# Side-chain choices in a minibinder against DABB1

The target is the stress-response A/B barrel domain of DABB1 from Arabidopsis thaliana.

Target sequence: VEHVVLFKLNDDDVDSGKINSMVNGINELVNLDQVLHLYCGSIHRLITTTASDFTHVLHSRYRSKEDLNAYAIHPDHVRVVKESESIREDIMAVDW

Starting binder sequence: SELRELYDRFVDFFEDLAKEGGDEAFLSKKVTDFFEDARKKSKYKKFVLFVAAAAAVLLKPGGPSGEELYESMKIVLEKLYDRMANS

Backbone model:
């Protein structure tokens, strides 16, 4: 099961320190047992296109929908989401 | 509908891309050029953006090959279409 999330970050709070903390915190979640692969980083390094408010991407892979759900409720994931909430203006997510 | 036509355009594009092949830089440029055109012509800009972002993530080093890329992108397109057509 593939999981992709796009992040729109708050312009008033966007600095390299807060963004780096979010990205590093998310990337550390790769160590959870449910996660086969996880990457978070800047979208613009991969595609130079689009005047878009969404600047960052998470891609992760799980063995099953059940493991994705277990990841979603894992305390470490919940903590990272809560810690980065103030800089997130919007997200778009799909899994397949 | 206009969304269905856009979906069909992207399926055709990724099918052709898988047949053409190439290195990461070539494929990334083809994707970027195609999505810039689609973004300018369509009111479904969030659909185009998400498809472009998914393609970019999958095109990174260590990602799926051309055929695997096509299969993954077809699934992404179908799910995004269903969400937007039914929302």
């Amino acid at each position: 099961v593939e999981h992709v999330v796009l992040f729109k970050l708050n312009d008033d709070d966007v600095d390299s320190g807060k963004i780096n903390s979010m990205v590093n915190g998310i990337n550390e979640l790769v160590n959870l047992d449910q996660v086969l692969h996880l990457y978070c980083g800047s979208i613009h390094r991969l595609i130079t296109t689009t005047a878009s408010d969404f600047t960052h991407v998470l891609h992760s892979r799980y063995r099953s929908k059940e493991d994705l759900n277990a990841y979603a409720i894992h305390p470490d994931h919940v903590r990272v989401v809560k810690e980065s909430e103030s800089i997130r203006e919007d997200i778009m997510a799909v899994d397949w | 509908s206009e969304l269905r036509e856009l979906y069909d355009r992207f399926v055709d594009f990724f099918e052709d891309l898988a047949k053409e092949g190439g290195d990461e830089a070539f494929l990334s440029k083809k994707v970027t050029d195609f999505f810039e055109d689609a973004r300018k012509k369509s009111k479904y800009k969030k659909f185009v953006l998400f498809v472009a972002a998914a393609a970019a993530v999958l095109l990174k080093p260590g990602g799926p090959s051309g055929e695997e890329l096509y299969e993954s992108m077809k699934i992404v397109l179908e799910k995004l279409y269903d969400r937007m057509a039914n929302s």

All structures and binding effects here are computed rather than measured.

## 1. Ile75 to Leu

Ile75 to Leu yields a binder predicted to match the starting design, which is retained. In binder helix 4, Ile75 rests against target Trp96. Leucine is similarly bulky and nonpolar, but this variant's placement is too uncertain to confirm the contact.

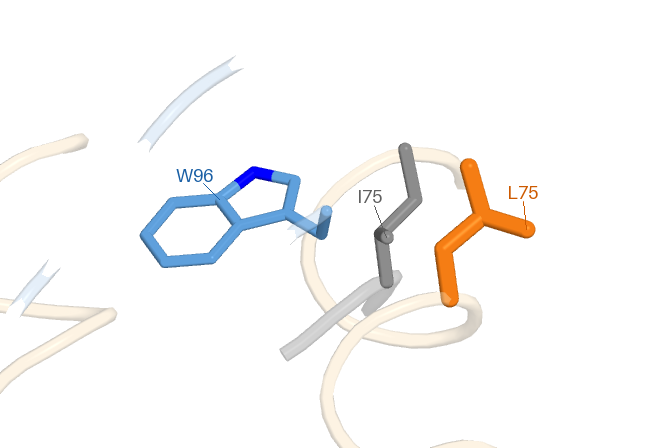
Ile75 to Leu beside target Trp96, with the old side chain gray, the new one orange and target residues blue. Each close-up shows one of several predicted models, with close polar atoms joined by dashes; the description keeps to bonds found in a majority of the models.

## 2. Phe50 to Ala

Carrying Phe50 to Ala, the binder is predicted to bind about as well as the start. The helix 3 ring covers target Val4, Leu6, Met92, Ala93 and Val94. These contacts do not explain why its removal is tolerated, and the variant has no reliable bound structure. Phe50 stays.

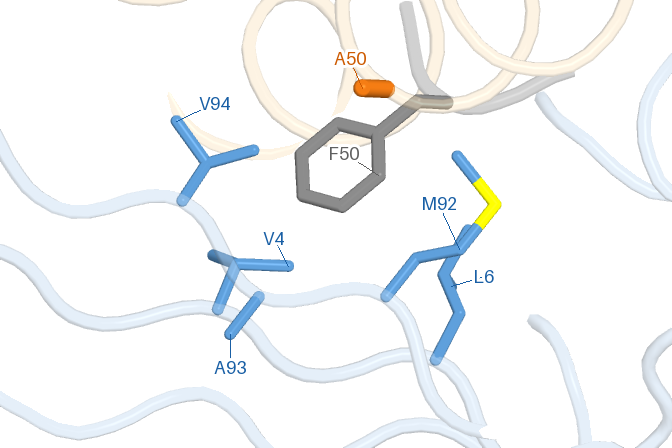
Phe50 to Ala, with target Val4, Leu6, Met92, Ala93 and Val94.

## 3. Leu58 to Lys

Under Leu58 to Lys, the interface is expected to weaken, so leucine stays. Binder Leu58 lies against target Trp96. The new arrangement is uncertain, but a charge probably suits this nonpolar contact poorly.

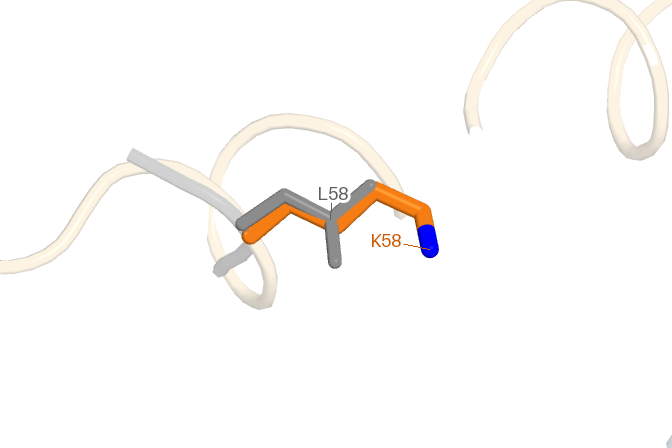
Leu58 to Lys, with the old binder overlaid on the new pose and no target residue near enough to draw.

## 4. Phe50 to Gly and Val76 to Leu

Together, Phe50 to Gly and Val76 to Leu weaken predicted affinity and are dropped. Glycine removes the ring from the target's strands and may destabilize helix 3, while leucine enlarges a side chain touching target Trp96. The complex is uncertain, and neither mutation can be blamed alone.

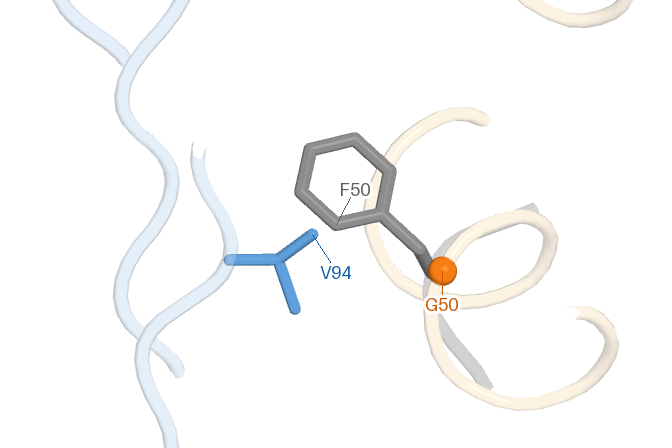
Phe50 to Gly near target Val94, with the old binder overlaid on the new pose.

## 5. Ala52 to Val

Ala52 to Val yields a binder predicted to be looser, and alanine stays. Binder Ala52 touches target Ile47. The variant cannot be placed reliably, but branched valine may crowd this spot or fit the helix less well.

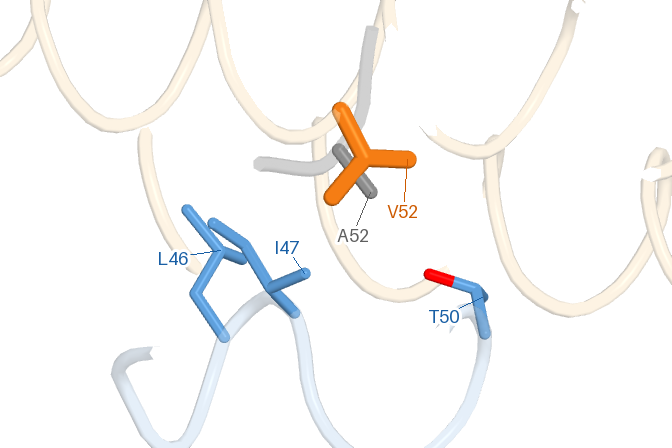
Ala52 to Val, with target Leu46, Ile47 and Thr50.

## 6. Ala56 to Leu

Carrying Ala56 to Leu, the binder is predicted to bind better and becomes the best design so far. Both side chains reach from helix 3 to target Leu46 and Ile47, but leucine probably buries more of this hydrophobic patch. Elsewhere, binder Ser72 gains a hydrogen bond to target Trp96.

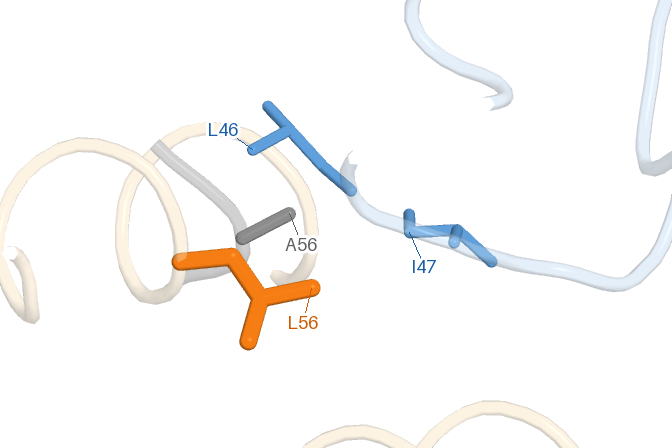
Ala56 to Leu, with target Leu46 and Ile47.

## 7. Leu49 to Phe

Under Leu49 to Phe, the modelled interface becomes weaker, so leucine stays. Binder Leu49 nestles among target Leu6, Ile43, Ile47 and Phe54. The ring keeps the isoleucines but trades Leu6 and Phe54 for the target's polar Thr49 and Ser52, suggesting that it fits the hydrophobic pocket poorly.

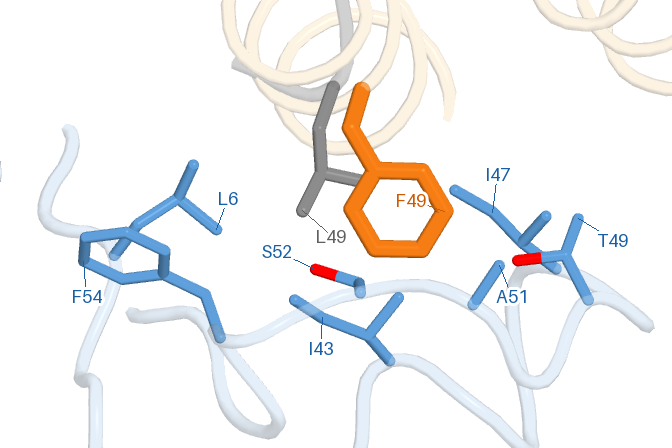
Leu49 to Phe, with target Leu6, Ile43, Ile47, Thr49, Ser52 and Phe54.

## 8. Lys60 to Asp

Lys60 to Asp lowers predicted affinity and is dropped. From a binder loop, lysine brushes target His37, Tyr39 and His59, whereas aspartate only grazes target Leu46. Shorter reach or reversed charge could be responsible.

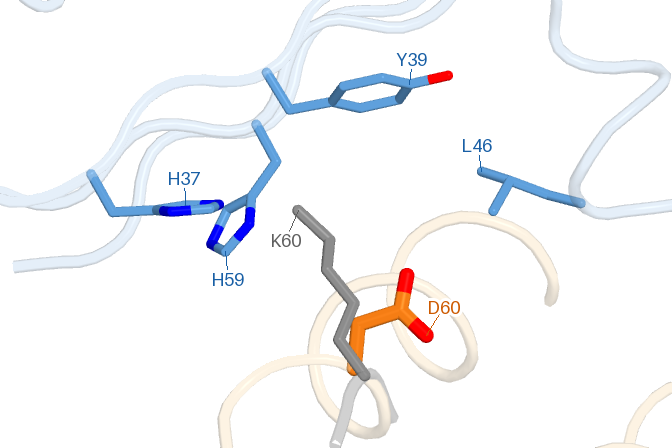
Lys60 to Asp, with target His37, Tyr39, Leu46 and His59.

## 9. Ala54 to Thr and Pro64 to Val

Ala54 to Thr and Pro64 to Val, applied together, yield a predicted tighter binder, and both carry forward. In helix 3, Ala54 scarcely reaches target Val4, while threonine sits against Val4 and Trp96. In the binder loop, Val64 makes a faint new contact with target Arg61, which also hydrogen-bonds to the backbone of binder Gly62. Either mutation, or both, may supply the gain.

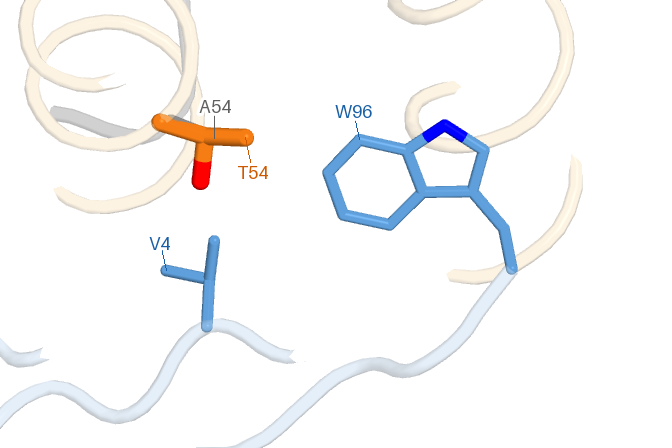
Ala54 to Thr, with target Val4 and Trp96.

## 10. Lys46 to Val

Carrying Lys46 to Val, the binder is expected to bind like the best design so far, which keeps lysine. Valine preserves this helix 3 position's contact with target Phe54 and adds Met92. Losses elsewhere, including the hydrogen bond to target Arg61, may offset that.

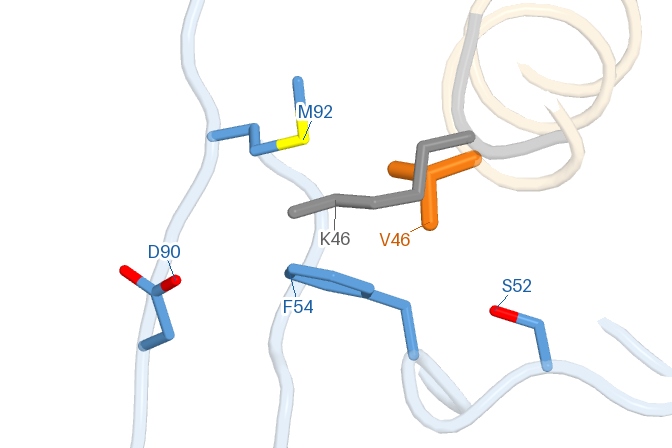
Lys46 to Val, with target Ser52, Phe54, Asp90 and Met92.

## 11. Arg39 to His

Under Arg39 to His, the predicted interface is about as strong as before, and arginine stays. In binder helix 2, Arg39 touches and hydrogen-bonds to target Thr49. Histidine leans on target Thr50 instead, while binder Glu36 bonds to Thr49, perhaps compensating.

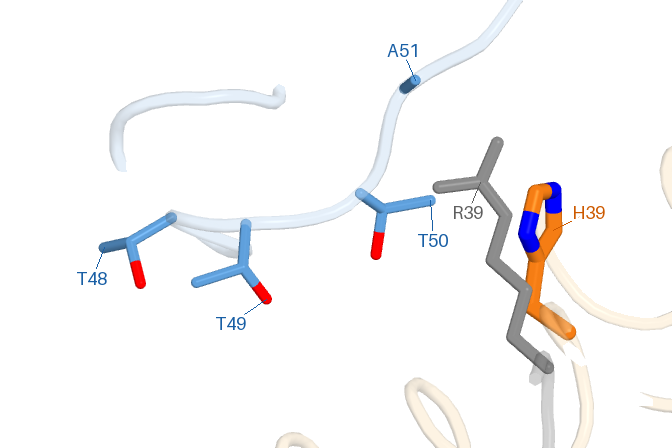
Arg39 to His, with target Thr48, Thr49, Thr50 and Ala51.

## 12. Met84 to Phe

Met84 to Phe improves computed affinity and carries forward. In helix 4, methionine makes no lasting target contact, while phenylalanine lightly meets target Met92. Binder Ala53 and Leu80 also regain target Leu6 and Val94, respectively, so the ring may help by settling the wider interface.

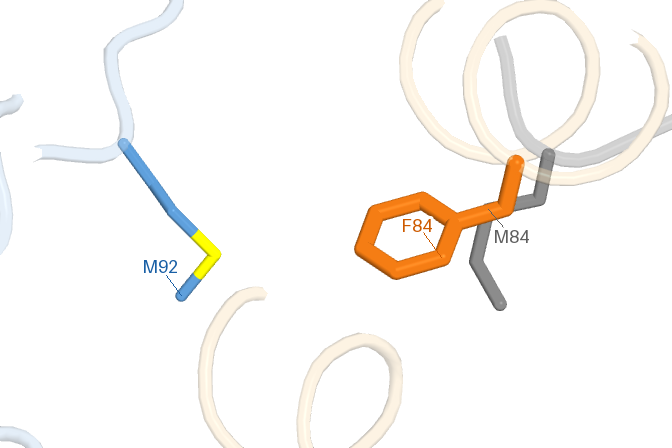
Met84 to Phe, with target Met92.

## 13. Arg83 to Met

Arg83 to Met yields a binder predicted to be tighter, making it the best design so far. In helix 4, arginine hydrogen-bonds to the backbone of target Ala93, a residue that methionine merely skims. The contacts do not explain the gain, though methionine may avoid the cost of partly burying a charge.

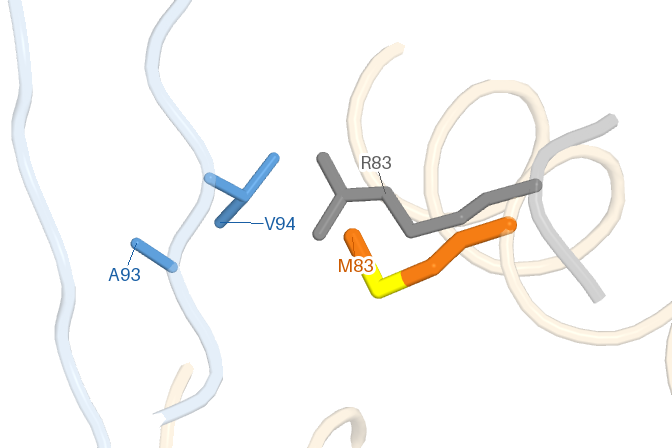
Arg83 to Met, with target Ala93 and Val94.

## 14. Phe50 to Ala

Carrying Phe50 to Ala, the current binder is predicted to bind far worse, so Phe50 stays. The ring spans target Leu6, Met92, Ala93 and Val94, and without it no dependable complex emerges. The same mutation is neutral in variant 2, possibly because the starting interface has less to lose. Tolerance in one design need not transfer to another.

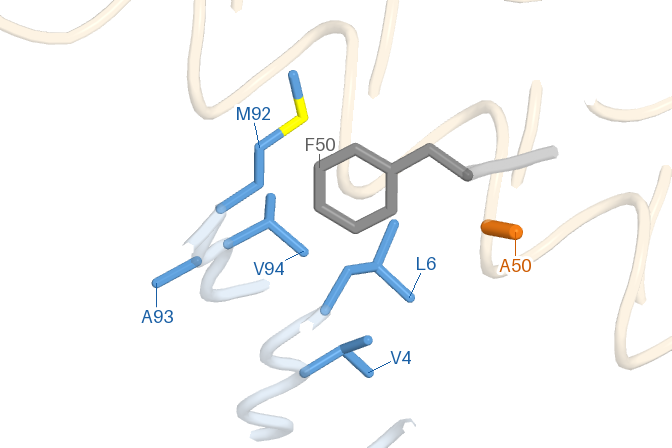
Phe50 to Ala, with target Val4, Leu6, Met92, Ala93 and Val94.

## 15. Val57 to Thr

Under Val57 to Thr, the interface is expected to become far weaker, and valine stays. Binder Val57 fits against the target's Tyr39, Val57 and His59. Threonine has nearly the same shape, so burying its hydroxyl is a plausible penalty, although the variant's placement is uncertain.

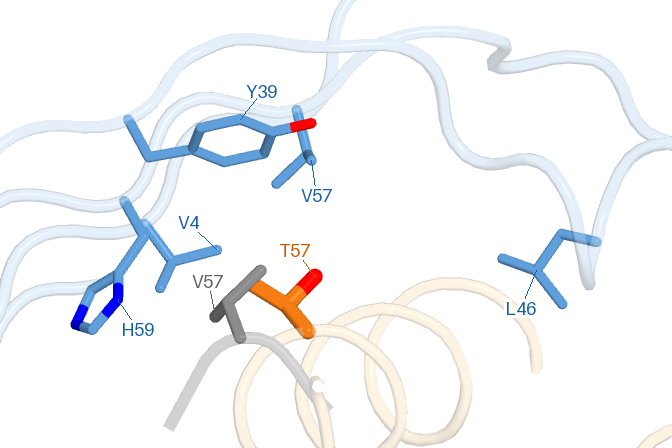
Binder Val57 to Thr, with target Val4, Tyr39, Leu46, Val57 and His59.

## 16. Thr54 to Tyr

Thr54 to Tyr sharply weakens predicted affinity and is dropped. Threonine rests on target Trp96. Tyrosine spreads further, hydrogen-bonding to the backbone of target Val4, Met92 and Val94, but the binder shifts. Its Glu36 loses target Ile47 and a hydrogen bond to Thr48, and its Lys46 loses target Phe54. The large ring apparently gains local contacts at the expense of overall fit.

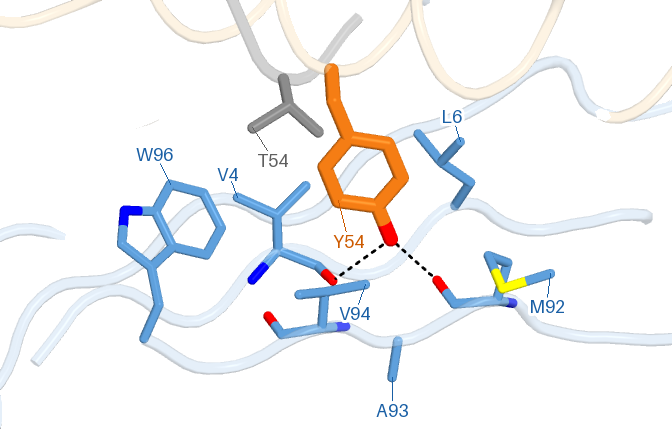
Thr54 to Tyr, with target Val4, Leu6, Met92, Ala93, Val94 and Trp96.

## 17. Arg39 to Lys

Arg39 to Lys yields a binder predicted to be equivalent, so arginine stays. Here Arg39 only brushes target Thr49 and Thr50. Lysine keeps the charge and hydrogen-bonds to the backbone of target Thr48, while gains and losses elsewhere seem to balance.

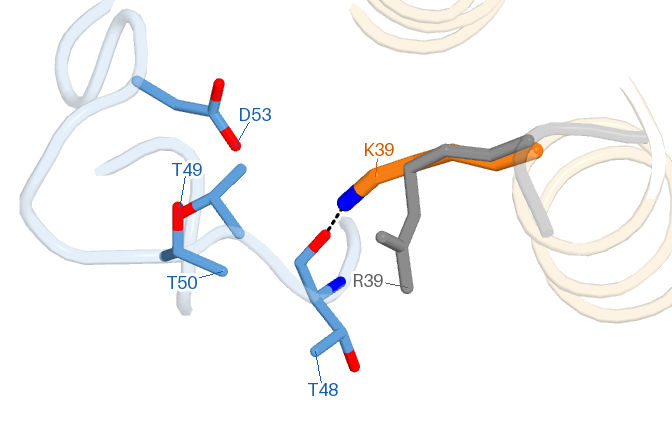
Arg39 to Lys, with target Thr48, Thr49, Thr50 and Asp53.

## 18. Arg39 to Thr

Carrying Arg39 to Thr, the binder is predicted to bind worse, and the mutation is dropped. Threonine replaces arginine's light touch with packing against target Thr49 and Ala51, but binder Glu36, Lys46 and Thr54 lose target Ile47, Met92 and Trp96, respectively. Since histidine and lysine are tolerated, threonine's short, branched shape may be the problem.

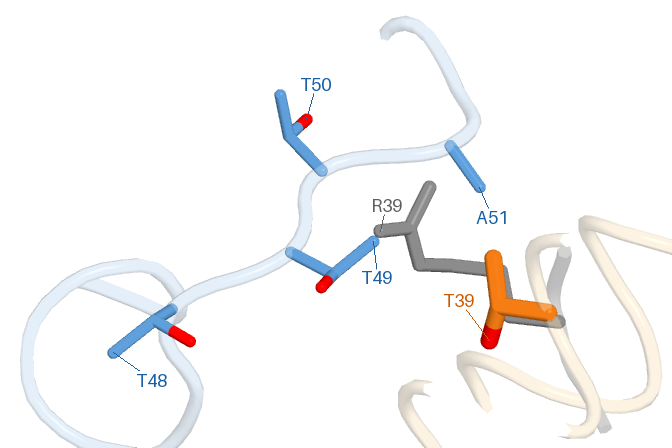
Arg39 to Thr, with target Thr48, Thr49, Thr50 and Ala51.

## What the predictions favor

The best design overall is variant 13, predicted to bind far better than the start. It carries Ala54 to Thr, Ala56 to Leu, Pro64 to Val, Arg83 to Met and Met84 to Phe.

Final binder sequence: SELRELYDRFVDFFEDLAKEGGDEAFLSKKVTDFFEDARKKSKYKKFVLFVAATALVLLKPGGVSGEELYESMKIVLEKLYDMFANS

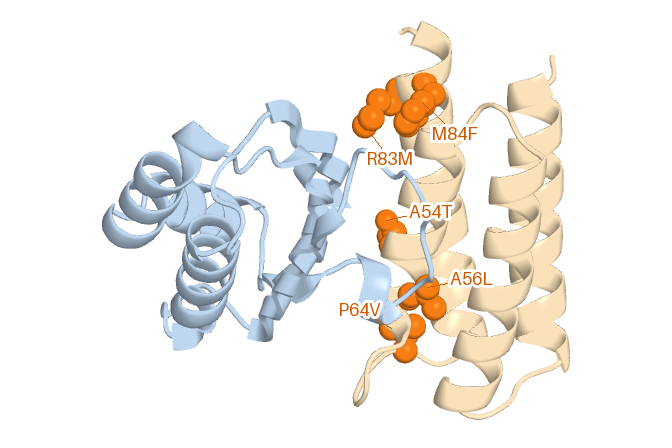
The final complex, with the target pale blue, the binder pale orange and side chains that differ from the start as orange spheres.

The predictions favor a largely hydrophobic face built on binder helix 3. Phe50 covers target Leu6 and Met92 through Val94, Leu49 meets target Leu6, and Leu56 lies against target Leu46 and Ile47. Nonpolar Val57 sits by target Tyr39 and His59. Binder Thr54, Leu58, Ile75, Val76 and Lys79 surround target Trp96, with Ser72 adding a hydrogen bond, though Thr54's benefit cannot be separated from Val64's. Near the end of helix 4, Met83 and Phe84 are preferred.

Binder position 39 accepts arginine, lysine or histidine, and position 46 accepts lysine or valine. The predictions disfavor extra bulk where the fit appears close (phenylalanine at 49, valine at 52, tyrosine at 54) and polarity in the hydrophobic face (threonine at 57, lysine at 58). They also argue against aspartate at 60, threonine at 39 and, in the improved interface, removing the ring at 50.